Q: A tryptophan in a loop of the target stands out at this site. What protein is it part of, and what faces it?

A: It belongs to pathogenesis-related protein 1 from malvids, a plant defence protein, and it faces a 66-residue helical minibinder. All structures and binding outcomes here are computed, not measured.

Q: Here is the target: MGLSPLVWDGRIASYATWWANQRRYDCSLTHSTGPYGENLFWGSGSDWTPTFAVESWTVEAKSYNHMTNSCEGGMCGHYTQIVWRDTKRIGCARVVCENGAGVFITCNYDPPGNYVGENPY

And the starting binder, our first template: QPNMLSDNPDDLPPDMRRAFELLRRVARFDRLMRRAKRRIRREQPGLSVAELYRRHYAAVQRELAA

Predicted starting complex, target first:
Amino acid sequence: MGLSPLVWDGRIASYATWWANQRRYDCSLTHSTGPYGENLFWGSGSDWTPTFAVESWTVEAKSYNHMTNSCEGGMCGHYTQIVWRDTKRIGCARVVCENGAGVFITCNYDPPGNYVGENPY
Amino acid sequence: QPNMLSDNPDDLPPDMRRAFELLRRVARFDRLMRRAKRRIRREQPGLSVAELYRRHYAAVQRELAA
């Protein structure tokens, strides 16, 4: 069973960087179509940090009901991807979007998680 | 051509490195919780799911805080 810590992967980080740059012009929360799991974050202004994005994703744990594999009042998909049992590798990127459109942050995960009907752990 | 970034998290900007370390801690915590839950269910099958969760969560939190 995969008890190994998540590993930073430069190829996945390069993919995340490419996608963030594709969003630089509109800052839209649009998923890429690649082979990875993907968590997105947007915030208005210029000061949003990757740590804040990760915190906002992990706070979903409070709403996640492991007994029923369900989410109470919102989404839990960012959190369940972070803790997905099979996911080993990760890469992330941050861009400050053009024309004051905000900050876009993405993390990509390999193998991807959040398969319908499967539990993260 | 492919501008592949480094695999070494020490090369990350500090704010991204901190975010990565947080992701690792969160992912490790839940994997530790899952392993501990399986162990206790095998050894003490009479405990409710809520009691198992409470016991494992507190123990894992203490380990991560150390």
């Amino acid at each position: 069973m995969g008890l190994s810590p998540l590993v930073w992967d430069g190829r996945i980080a390069s993919y995340a960087t490419w996608w963030a740059n594709q969003r630089r012009y509109d800052c839209s929360l649009t998923h890429s179509t690649g082979p990875y799991g993907e968590n997105l974050f947007w915030g208005s202004g210029s000061d949003w940090t990757p740590t804040f994005a990760v915190e906002s994703w992990t706070v979903e744990a409070k709403s996640y009901n492991h007994m029923t594999n369900s989410c109470e009042g919102g989404m839990c998909g960012h959190y369940t991807q972070i803790v997905w049992r099979d996911t080993k590798r990760i890469g992330c990127a941050r861009v400050v979007c053009e024309n004051g459109a905000g900050v876009f942050i993405t993390c990509n995960y390999d193998p991807p998680g959040n398969y319908v009907g499967e539990n993260p752990y | 051509q492919p501008n592949m970034l480094s695999d070494n998290p020490d090369d990350l900007p500090p704010d991204m490195r901190r975010a990565f370390e947080l992701l690792r801690r969160v992912a490790r915590f839940d994997r530790l919780m899952r392993r501990a839950k399986r162990r206790i269910r095998r050894e003490q099958p009479g405990l409710s799911v809520a009691e198992l969760y409470r016991r494992h969560y507190a123990a894992v939190q203490r380990e991560l805080a150390a």

How do they fit together?

A: The target's Trp8 meets the binder's opening loop, Met16 and Phe20. The binder's first helix then runs across the target's Pro50, Val54 and Ile82 toward Tyr121. Every mutation is in the binder.

Q: What does R31Y/R38Y do?

A: It is expected to leave affinity about the same, so the template stays. Tyr31 trades arginine's hydrogen bonds to the backbone of target Ser4 and Thr87 for contact with Tyr121, while Tyr38 reaches target His66 and Met67. Gains and losses may cancel.

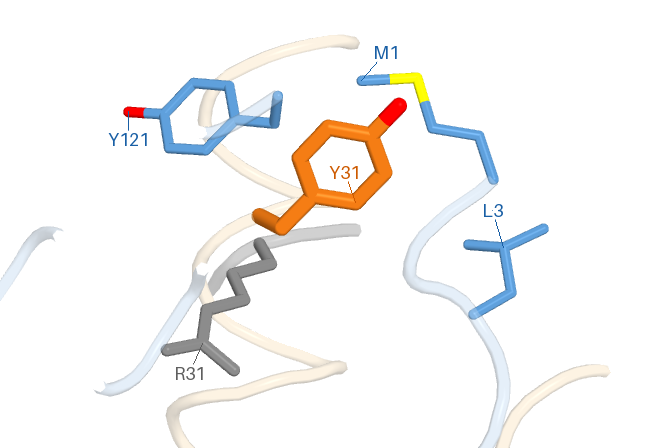
R31Y near target Leu3 and Tyr121, with the old binder overlaid on the new pose, the old side chain gray, the new one orange and target residues blue. Here and below, any dashes link polar atoms that lie close in one sampled model; some don't hold up in repeat predictions, and the text doesn't count them.

Q: And M4L/M16L/A19D/R34K?

A: A large reduction in affinity is expected, and no reliable pose emerges. In the template, Met16 nestles among target Trp8, Pro50, Cys92 and Ala93, and Ala19 rests on Pro50. A branched leucine or a charged aspartate could disturb this nonpolar patch, but no single mutation can be blamed.

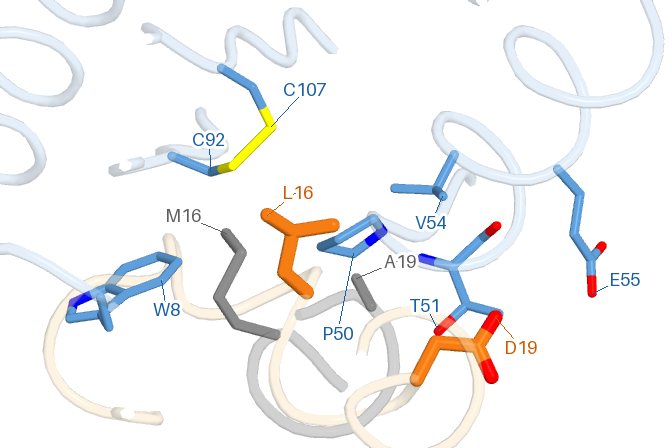
M16L and A19D laid onto the template's pose, near target Trp8, Pro50 and Cys92.

Q: How about D7F/L22W?

A: The pair is expected to reduce affinity sharply, with the binder's placement uncertain. Asp7 had hydrogen-bonded to the backbone of target Gly10, which phenylalanine's side chain cannot do. Tryptophan may also be too bulky where Leu22 lay against target Val54.

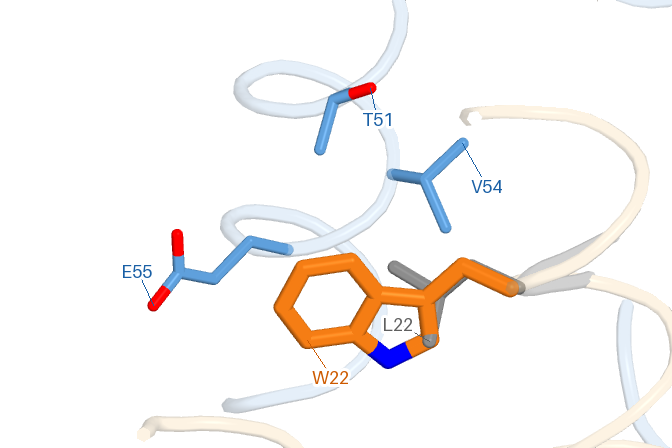
L22W beside target Thr51, Val54 and Glu55.

Q: What comes of N3Y/D7I/L22H/D30W?

A: This variant is expected to reduce affinity. His22 and Trp30 keep their predecessors' partners, but the binder's loop loses its hydrogen bonds to target Gly10 and Ser14, and Leu5 leaves target Ala13. The loosened loop is the likelier cause.

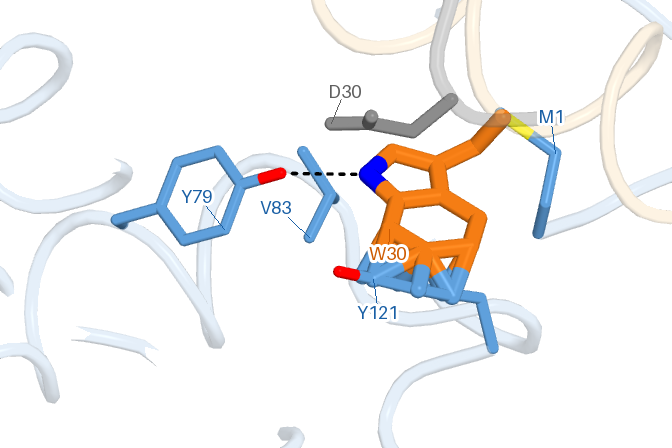
D30W among target Tyr79, Val83 and Tyr121.

Q: And M4W/L5G/L23M/K37R?

A: Little change in affinity is expected. Met23 keeps leucine's partners, target Val54, Ile82 and Ile90, and extends to Cys107 and Tyr109. Arg37 hydrogen-bonds to the backbone of target His66. However, Trp4 and Gly5 only graze the target, perhaps offsetting those gains.

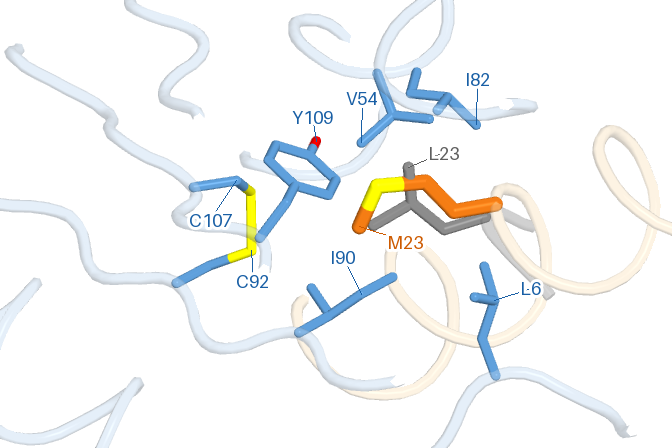
L23M with target Val54, Ile82, Ile90, Cys107 and Tyr109.

Q: What about L22D/D30W?

A: Affinity is expected to hold roughly steady. Asp22 gives up most of leucine's contact with target Val54, while Trp30 retains the hydrogen bond to target Tyr79 and also leans against it. Neither original side chain seems essential.

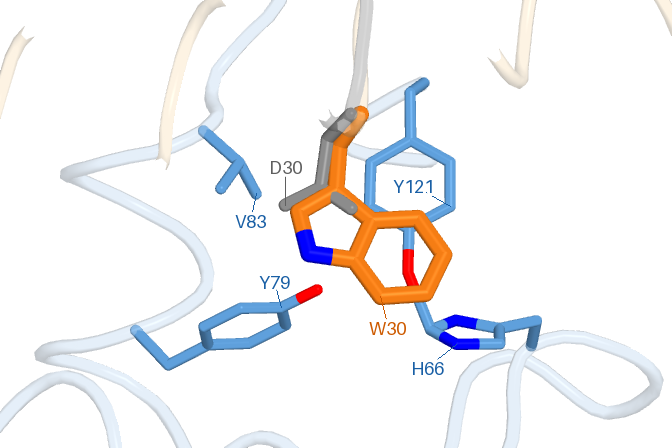
D30W near target His66, Tyr79, Val83 and Tyr121.

Q: How does R18G/L23F fare?

A: It is expected to reduce affinity greatly, and the complex cannot be placed with confidence. Arg18 only brushed target Thr51, but glycine tends to destabilize helices. A rigid phenylalanine ring may also fit poorly where Leu23 sat among target Val54, Ile82 and Ile90.

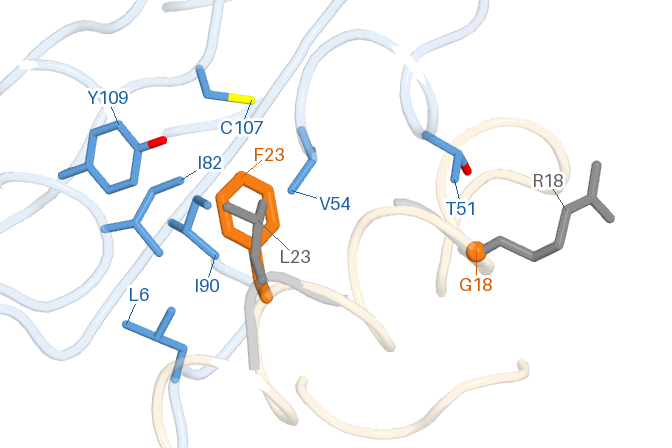
R18G and L23F near target Thr51, Val54, Ile82 and Ile90.

Q: And L5F/D15E/R18M/F20W?

A: A steep fall in affinity is expected, without a dependable pose. Phe20 had fitted against target Leu6, Val7, Trp8 and Ile90, where tryptophan may be too large. Lengthening Asp15 could also disturb its seat by target Pro50 and Thr51. The effects cannot be separated.

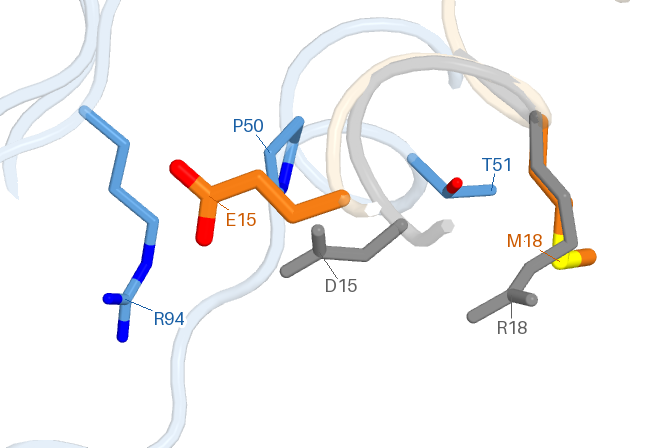
D15E and R18M near target Pro50, Thr51 and Arg94.

Q: What follows from L5W/L12F/V26A/R34Y?

A: Reduced affinity is expected. Phe12 still meets target Trp8, but Trp5 loses Ser14, and the binder's Asp7 no longer bonds to Gly10. Ala26 scarcely reaches target Thr58 and Ile82, and Tyr34 exchanges target Arg85 and Tyr121 for His66. Several small losses may add up.

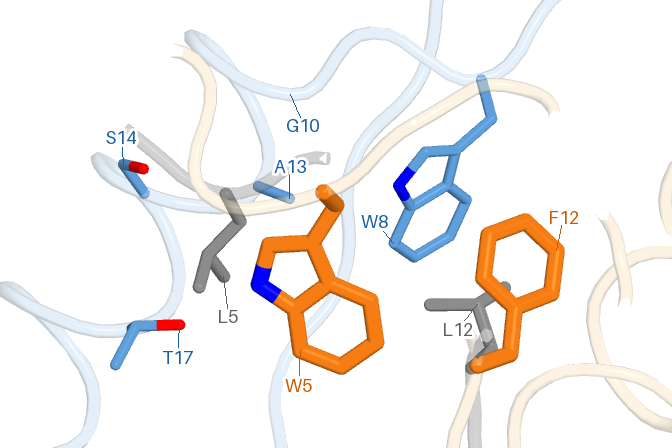
L5W and L12F near target Trp8, Ala13 and Ser14.

Q: And R31Y/R34L?

A: These are expected to make little difference to affinity. Tyr31 loses arginine's hydrogen bonds and just skims target Leu3, while Leu34 lets go of target Arg85 and Tyr121. Both arginines therefore appear dispensable.

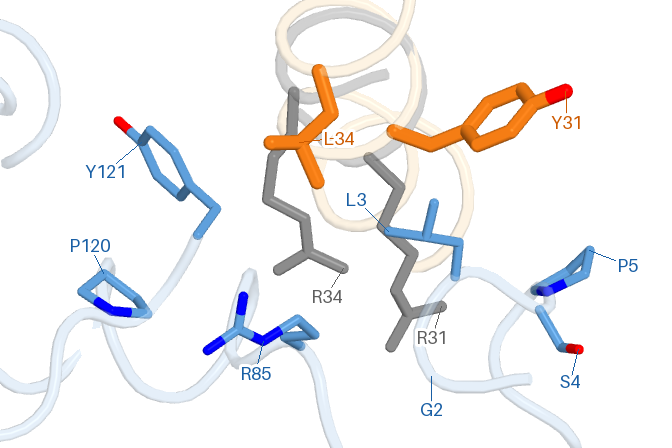
R31Y and R34L near target Leu3, Arg85 and Tyr121.

Q: What does M4F/M16Q do?

A: It is expected to reduce affinity substantially, leaving no trustworthy pose. Met4 touched only target Arg11 and has already tolerated tryptophan. Suspicion falls more on Gln16, which would put a polar amide into the nonpolar hollow beside target Trp8.

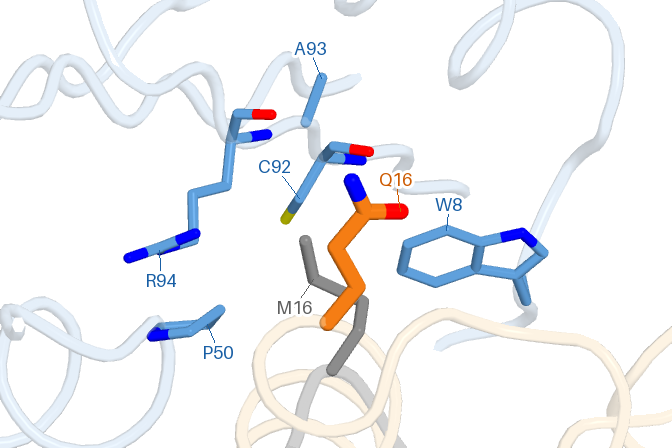
M16Q laid onto the template's pose, among target Trp8, Pro50, Cys92 and Ala93.

Q: How about A19N/R35E?

A: Affinity is expected to drop heavily, and the pose is unresolved. Arg35 hardly touched target Leu3, whereas Ala19 sat directly on Pro50. Together with the aspartate variant, this suggests little room for a larger polar group at position 19, though neither mutation appears alone.

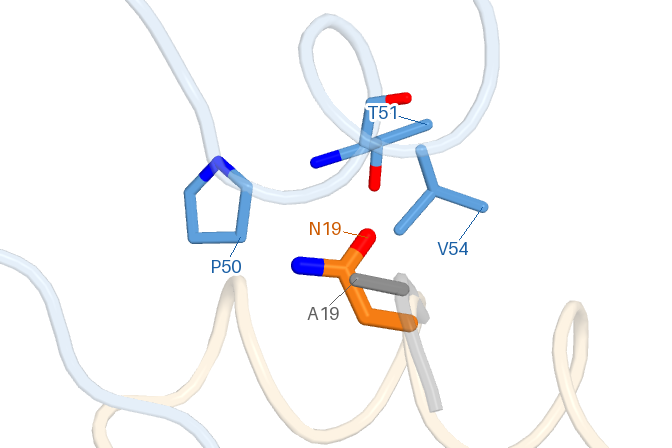
A19N laid onto the template's pose, near target Pro50, Thr51 and Val54.

Q: And M4Q/L23I?

A: Essentially unchanged affinity is expected. Gln4 keeps target Arg11 and adds Gly10, while Ile23 holds target Val54 and Ile90 but loses Ile82. That pocket seems to accept several aliphatic shapes.

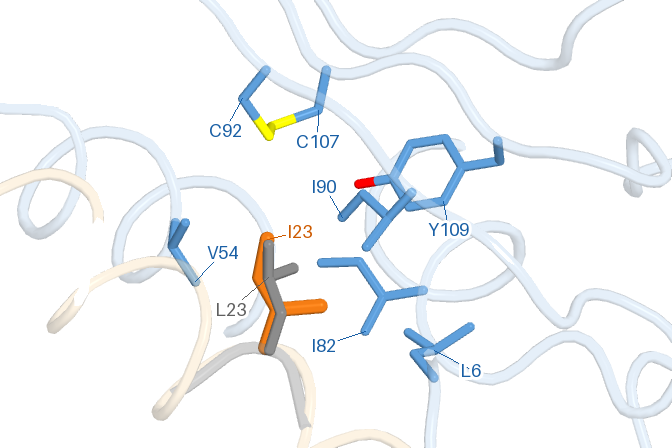
L23I with target Val54, Ile82 and Ile90.

Q: What comes of L5F/L23M/D30A/K37R?

A: This variant is expected to enhance affinity, and it becomes the template. Phe5 spreads across target Ala13 and Ser14 to Thr17, and Met23 again reaches Cys107 and Tyr109. Ala30 drops the hydrogen bond to target Tyr79 but stays against Val83 and Tyr121, sparing that nonpolar surface a charge. Arg37 hydrogen-bonds to target His66 and the backbone of Tyr121. Since L23M and K37R also appeared in a neutral variant, the combination probably matters.

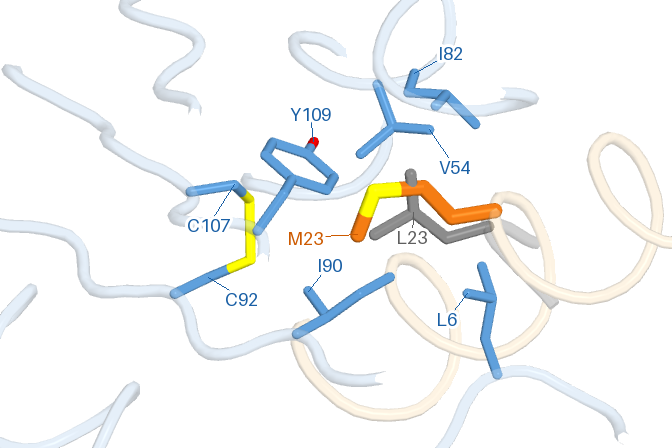
L23M surrounded by target Leu6, Val54, Ile82, Ile90, Cys107 and Tyr109.

Q: On that template, what about F5T/F20Q/R28W/R34Y?

A: They are expected to reduce affinity and are not kept. Thr5 loses target Ala13 and Thr17. Gln20 gains a hydrogen bond to the backbone of target Leu6 but sheds the ring's packing against Leu6 and Val7. Trp28 finds target Pro5, and Tyr34 keeps arginine's partners. Lost nonpolar contact plausibly outweighs the additions.

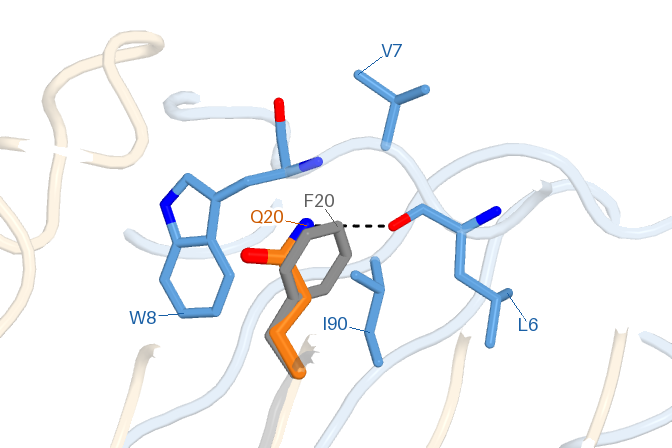
F20Q beside target Leu6, Val7, Trp8 and Ile90.

Q: And A50R/H56S?

A: Enhanced affinity is expected, so both carry forward into the template. In the binder's second helix, Arg50 reaches target Met67, which alanine did not. Ser56 gives up a marginal touch on target His66. The new packing may help, but such modest changes do not fully explain the gain.

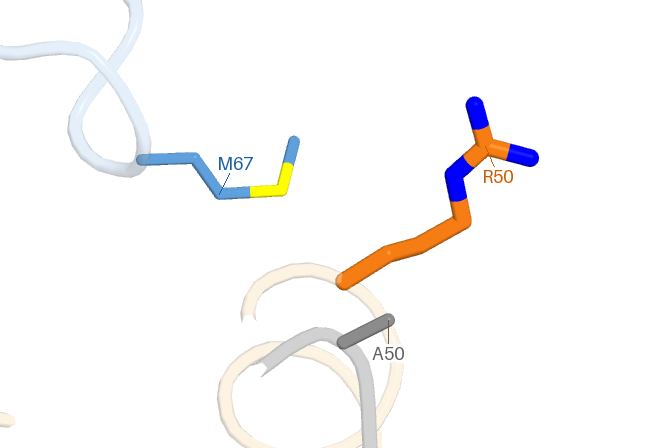
A50R beside target Met67.

Q: How does F5G/F20Y/R24A/V49P fare?

A: Affinity is expected to stay about level, and the template stands. Gly5 replaces ring packing with backbone hydrogen bonds to target Gly10 and Ser14. Tyr20 stays against target Trp8 and hydrogen-bonds to the backbone of Leu6, perhaps compensating for the bond Ala24 loses there. Pro49 retains only faint contact with target Met67.

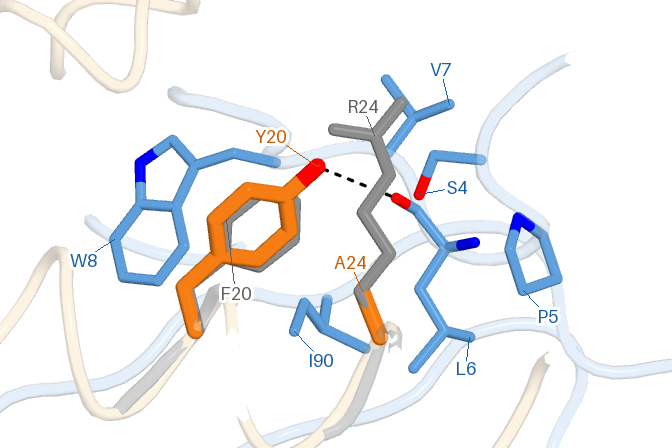
F20Y and R24A near target Pro5, Leu6, Trp8 and Ile90.

Q: Which design comes out best overall?

A: The one carrying L5F/L23M/D30A/K37R/A50R/H56S, which is expected to enhance affinity greatly over the start and has a confidently predicted interface.

Its sequence is: QPNMFSDNPDDLPPDMRRAFELMRRVARFARLMRRARRRIRREQPGLSVRELYRRSYAAVQRELAA

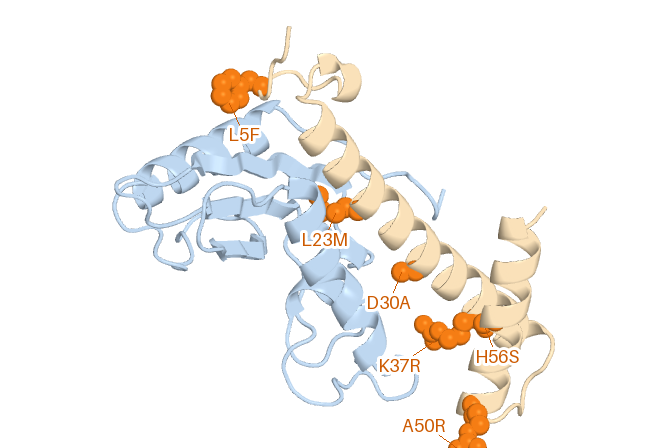
The whole final complex, with the target pale blue, the binder pale orange and side chains that differ from the start as orange spheres.

Q: What does this target want from a binder?

A: The predictions favor a nonpolar core along the first helix: Met16 and a phenylalanine or tyrosine at 20 around target Trp8, a small Ala19 on target Pro50, and an aliphatic residue at 23, with methionine reaching furthest. Around it, they favor a loop held against target Gly10 and Ser14, Val26 by target Thr58, Ala30 by target Tyr121, and arginines at 37 and 50 toward target Tyr121 and Met67. Binder positions 4, 31 and 34 look permissive.

They disfavor replacing the binder's Met16 or Asp7, larger polar residues at 19, tryptophan or glutamine at 20, and phenylalanine at 23. Each of these preferences is inferred from mutations made in combination.